Designing a minibinder against an antibiotic biosynthesis monooxygenase

The site on this monooxygenase from Comamonadaceae posed a problem of mixed chemistry. Its helices presented leucine, alanine and valine side chains for nonpolar packing, while arginines and acidic residues lay close by. An 87-residue binder had to cover the former while accommodating the charges of the latter. All structures and changes in binding described here were predicted computationally, and none was observed experimentally.

Target sequence: MTLQACARAIYWRAKPGQLDAYSAYLNQHVEPVDEEARRQGALRSFMTLVDRTPDAPWTHMRLFVFDSYQSRSSMLTALAAAANTVTPDPQQRAERAVHAATLRDRVGEADFDLQGPLHAA

Starting binder sequence: MKLTKKQLEEIKKAIKEIKKDYGLSFNIEDENIVISIFAIKFKGKLGIYIEIWSEDNDGEPALTLAFIATDKEALEKALKKLEELVK

Each design was compared with its parent, the best design up to that point. Substitutions always refer to the binder.

1. The first design was N32K+V34I+D56E. Loop residue N32 had grazed target L76, strand residue V34 had packed against target L76 and A80, and loop residue D56 had formed a salt bridge with target R106, near E109. Predicted affinity was higher, and this became the parent. K32 still grazed L76, I34 packed on L76 alone, and E56 kept a backbone hydrogen bond to R106 but lost the salt bridge. These contacts did not explain the gain.

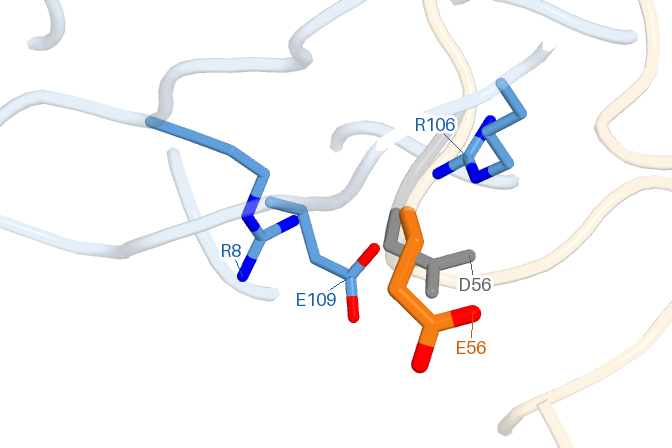
D56E is shown near target R8, R106 and E109, with the old side chain gray, the new one orange and target residues blue. Only one of the repeated predictions is pictured each time, with dashes for its possible hydrogen bonds; the text counts only contacts that most of the models share.

2. N57Q+D58E lengthened neighboring loop residues. N57 had lightly touched target I10, M75, L76, L79 and R106, while D58 had hydrogen-bonded to target W12, packed against F64 and paired with R62. Predicted affinity was far lower, and no reliable binding pose emerged. The loop may have lacked room for an extra methylene at one or both positions.

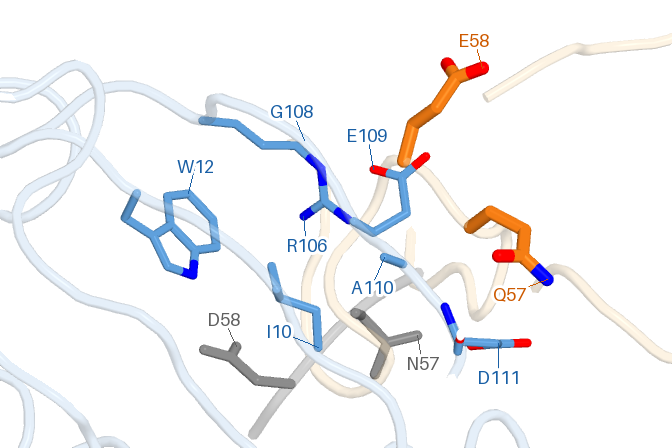
N57Q+D58E is overlaid on the parent's pose near target I10, W12, R106 and E109.

3. K41Q removed the charge from a strand residue that made a backbone hydrogen bond with target Q91. Predicted affinity was essentially unchanged, and the parent was retained. Glutamine kept the bond, which apparently did not need lysine's charge.

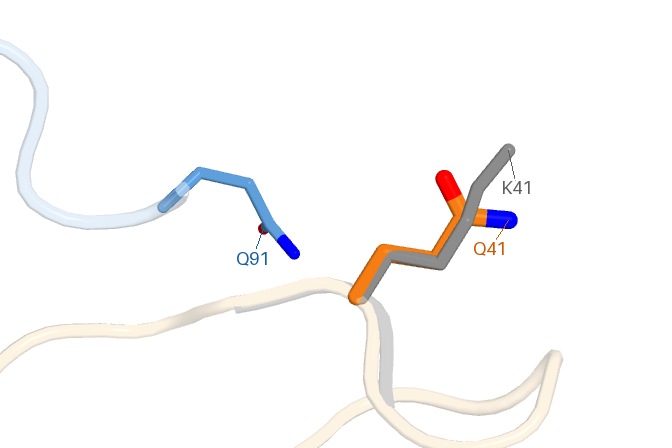
K41Q is shown beside target Q91.

4. Y49F deleted the hydroxyl from a strand tyrosine lying against target R93, A94 and A97. The design had lower predicted affinity. Phenylalanine covered the same residues, and binder W53 gained contact with target L76, so lost packing was not the evident cause. The hydroxyl may have suited the polar surroundings of R93.

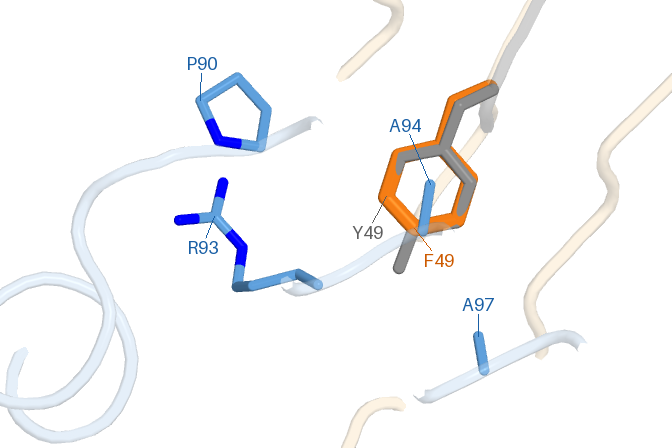
Y49F is shown with target P90, R93, A94 and A97.

5. I40L+Y49F+E60N combined that substitution with two others. Strand residue I40 had packed on target Q91 and A94, and loop residue E60 had touched target V30 and formed a salt bridge with R104. Predicted affinity fell steeply. The binder shifted, bringing L40 and F49 onto target P90, while N60 hydrogen-bonded to target Y25 instead of pairing with R104. Binder K41 lost its bond to target Q91, and W53 left target L79. The damage could not be assigned to one substitution.

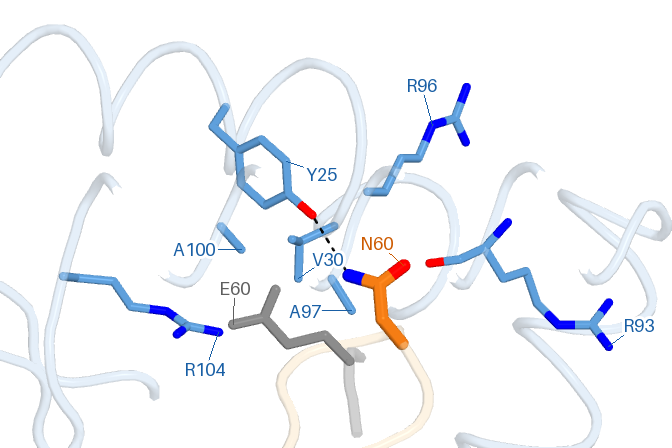
E60N is shown among target Y25, V30, R96, A97 and R104.

6. N57V placed a branched, nonpolar side chain in the loop where asparagine had skimmed target I10, M75, L76, L79 and R106. Predicted affinity was much lower. Valine only brushed I10, L76 and L79, adding no firm packing despite these hydrophobic neighbors. Branching close to the backbone may have disfavored the loop's shape.

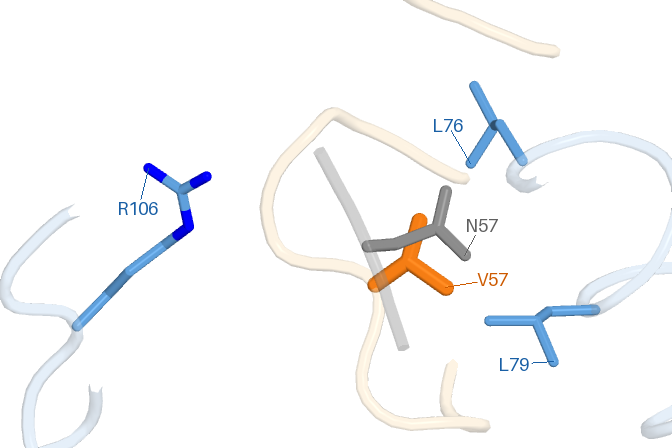
N57V is shown near target L76, L79 and R106.

7. In K32Y+K41M+E60N, the replaced residues had respectively grazed target L76, bonded to Q91 and paired with R104. The result was a far lower predicted affinity. Y32 remained peripheral, M41 made no stable contact, and N60 again bonded to target Y25. Losing the R104 salt bridge, as in design 5, was a plausible cause, although the Q91 bond had also disappeared in both.

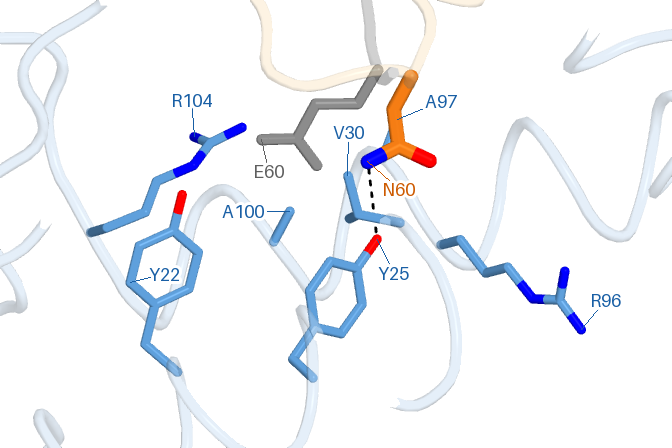
E60N is shown with target Y22, Y25, V30, A97 and R104.

8. I33F+E51D altered two strand residues. I33 had only skirted target L76, whereas E51 had packed against target R93 and formed a salt bridge with it. Predicted affinity dropped sharply, with no dependable pose. Aspartate may have been too short to reach R93, or phenylalanine may have disturbed the binder's own packing.

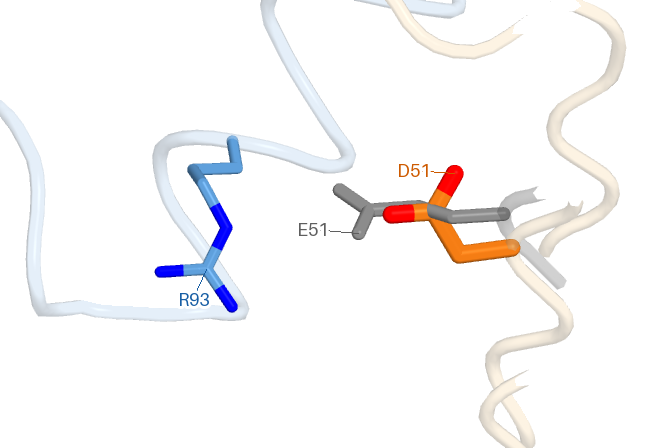
E51D is shown beside target R93.

9. A66V enlarged a strand residue that had scarcely reached target V98. Predicted affinity was higher, and the design became the new parent. V66 now packed against V98, suggesting that its added methyl groups filled a nonpolar gap. The gain came even though binder Y49 lost contact with target A97 and E51 kept only its salt bridge to R93.

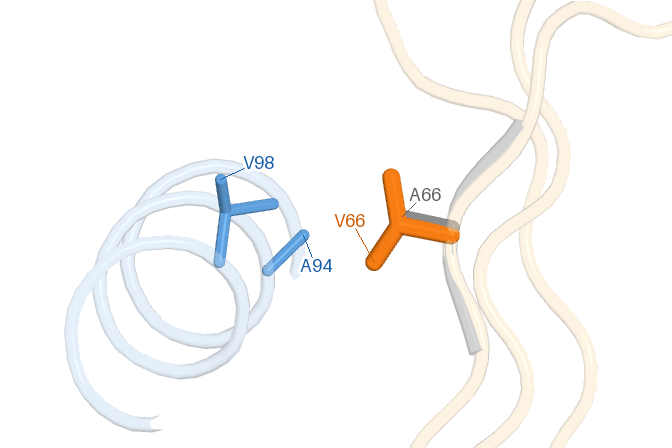
A66V is shown with target A94 and V98.

10. E31R reversed the charge of a loop residue in marginal contact with target L76. Predicted affinity stayed about the same, and the substitution was not kept. Arginine was equally marginal, so charge probably mattered little at this edge.

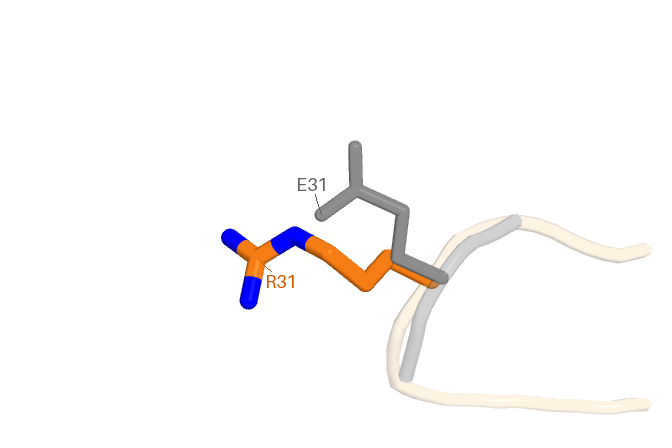
E31R is shown, with no target residue close enough to draw.

11. E55D shortened a loop residue joined to target R8 by a backbone hydrogen bond. There was no appreciable change in predicted affinity, and the parent stood. Aspartate preserved the bond and added packing against R8, so either acid seemed adequate.

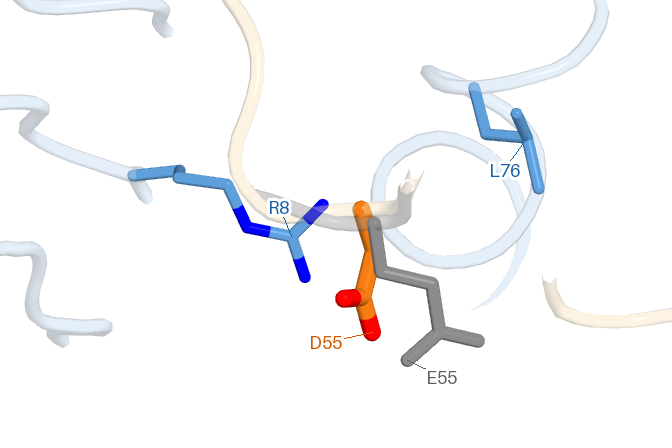
E55D is shown near target R8 and L76.

12. F38Y+N57S added a hydroxyl to the strand phenylalanine resting on target P90 and shrank the loop asparagine near target I10, M75, L76, L79 and R106. This pair gave a higher predicted affinity and was carried forward. Y38 stayed on P90 and gained a hydrogen bond to target R93, while S57 lightly touched only I10, M75 and L79. The new bond, a better fit of the small polar serine, or both could have been responsible.

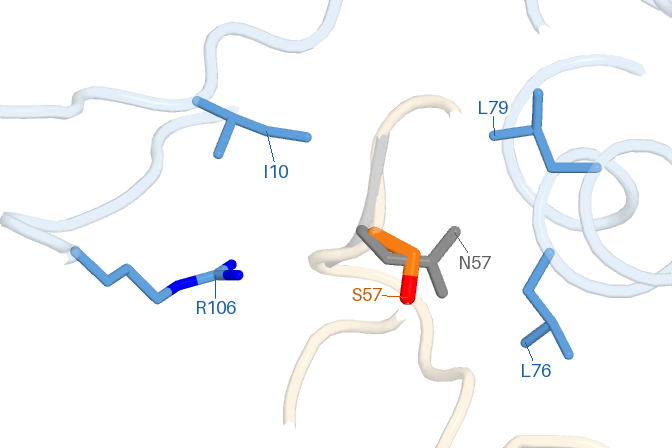
N57S is shown among target I10, L76, L79 and R106.

13. E31R was tried on the new parent, where E31 still grazed target L76. Predicted affinity was again essentially unchanged, and glutamate was retained. Arginine made only the same faint contact.

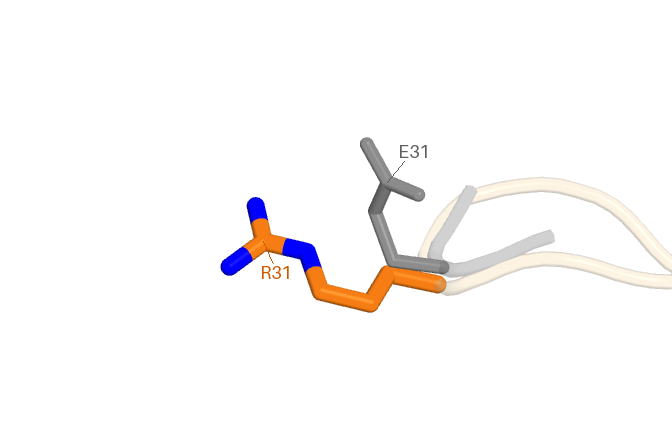
E31R is shown in this parent, without any target residue within drawing range.

14. Y49W put a larger ring where tyrosine had packed on target R93 and A94. Predicted affinity was lower. Tryptophan contacted A94 and A97 but left R93, and binder V66 lost its packing on target V98. Together with Y49F, this suggested that both the size and the hydroxyl of tyrosine suited the position.

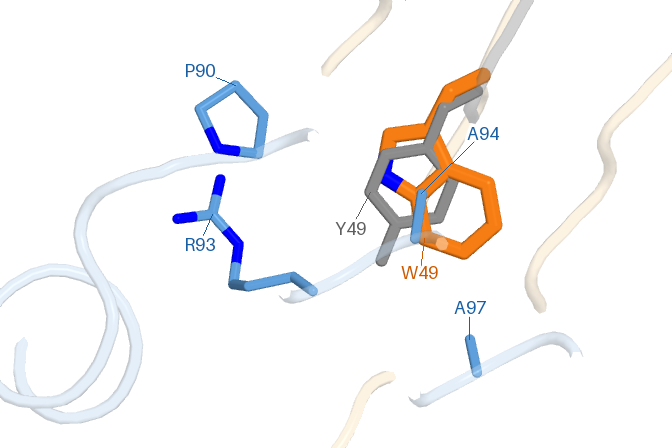
Y49W is shown with target P90, R93, A94 and A97.

15. K32R+I34Q+S57N changed the lysine grazing target L76, the isoleucine packed against it, and the serine near target I10, M75 and L79. Predicted affinity came out lower than the parent's. R32 stayed peripheral, Q34 merely brushed target T77 and A80, and N57 resumed its earlier light contacts. Loss of nonpolar packing at position 34 was a likely contributor, though the return to asparagine may also have mattered.

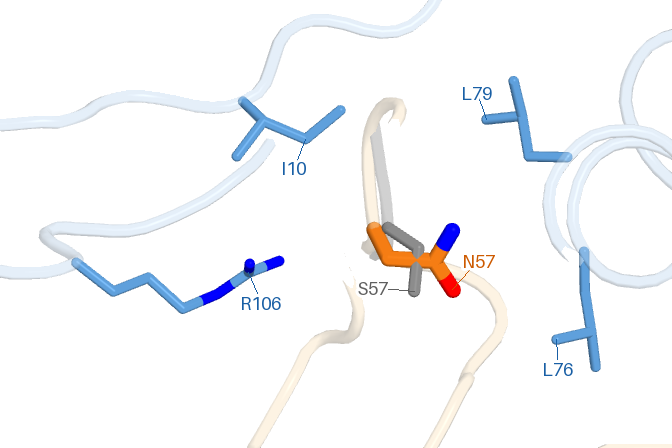
S57N is shown near target I10, L76, L79 and R106.

16. In G23N+V66L+A78K, loop residue G23 and helix residue A78 had made no lasting target contact, while V66 had packed on target V98. Predicted affinity was comparable, so the parent remained. N23 and K78 also lacked stable contacts, L66 only grazed V98, and binder I40 lost target A94. The larger leucine offered no evident advantage.

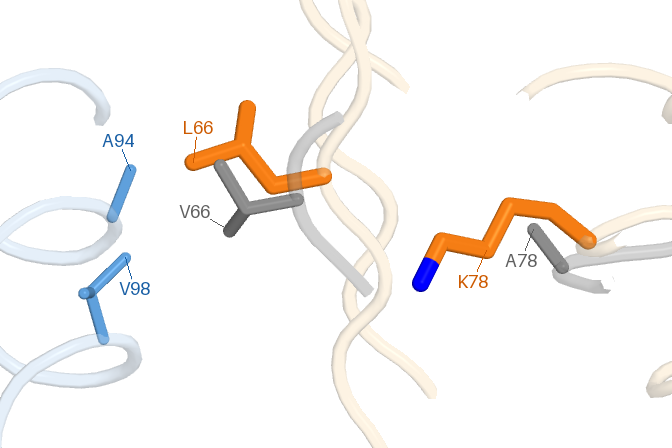
V66L and A78K are shown, along with target A94 and V98.

17. W53N+E56D+E60T replaced the strand tryptophan covering target L79, A80 and A83, the glutamate against target R106 and E109, and the glutamate paired with target R104. Predicted affinity was far lower, and the binder could not be placed with confidence. Aspartate had been present at position 56 in the starting design, so removal of the large hydrophobic ring or the R104 salt bridge seemed the likelier cause.

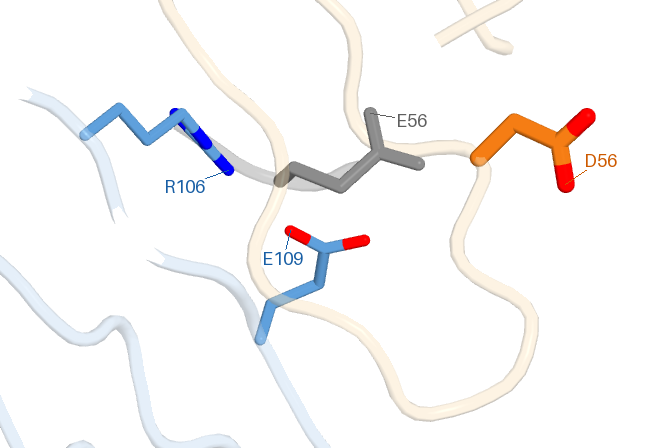
E56D is superimposed on the parent's pose beside target R106 and E109.

18. E31A+E51L+A62K changed the peripheral glutamate near target L76, the glutamate paired with target R93, and a strand alanine just touching target R106. A large fall in predicted affinity followed, with no trustworthy pose. Leucine could not form the R93 salt bridge, and lysine may have been repelled by R106, but these effects were not separated.

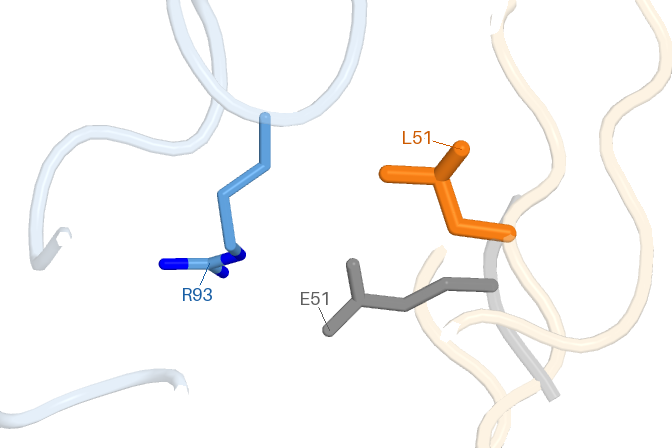
E51L is laid onto the parent's pose beside target R93.

Design 12 was the best overall, carrying N32K+V34I+F38Y+D56E+N57S+A66V. Its predicted affinity was far higher than that of the starting binder, and its interface was modelled with confidence.

Final binder sequence: MKLTKKQLEEIKKAIKEIKKDYGLSFNIEDEKIIISIYAIKFKGKLGIYIEIWSEESDGEPALTLVFIATDKEALEKALKKLEELVK

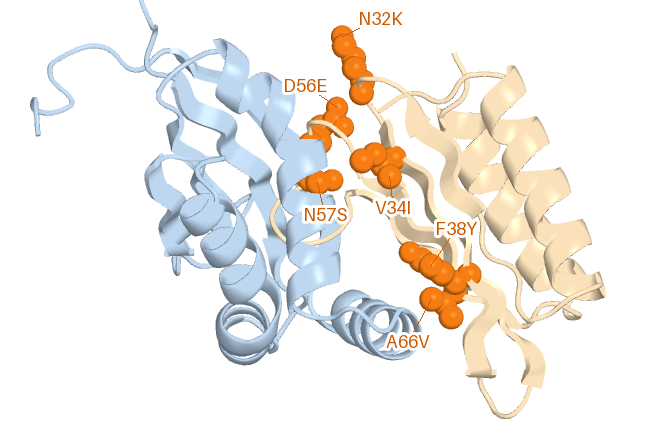
The final complex is shown with the target pale blue, the binder pale orange and the substituted side chains as orange spheres.

The predictions favored nonpolar strand residues against the target's helices: I34 on target L76, W53 over L79, A80 and A83, I40 on Q91 and A94, and F42 and V66 on V98. Of these, only valine at 66 was shown to help on its own. Around target R93, they favored tyrosine at binder 49 and, less certainly, tyrosine at 38 and glutamate at 51. The binder's loop carried the other main polar contacts, with D58 meeting target W12 and R62, E60 pairing with R104, and backbone hydrogen bonds joining binder 55, 56 and 59 to target R8, R106 and D34, respectively. A small polar residue appeared to suit binder 57.

The predictions argued against valine at binder 57 and phenylalanine or tryptophan at 49. Changes to binder E51, W53, D58 or E60 also looked risky, although each was tested only alongside other substitutions. Arginine at binder 31, glutamine at 41 and aspartate at 55 were tolerated without any predicted gain.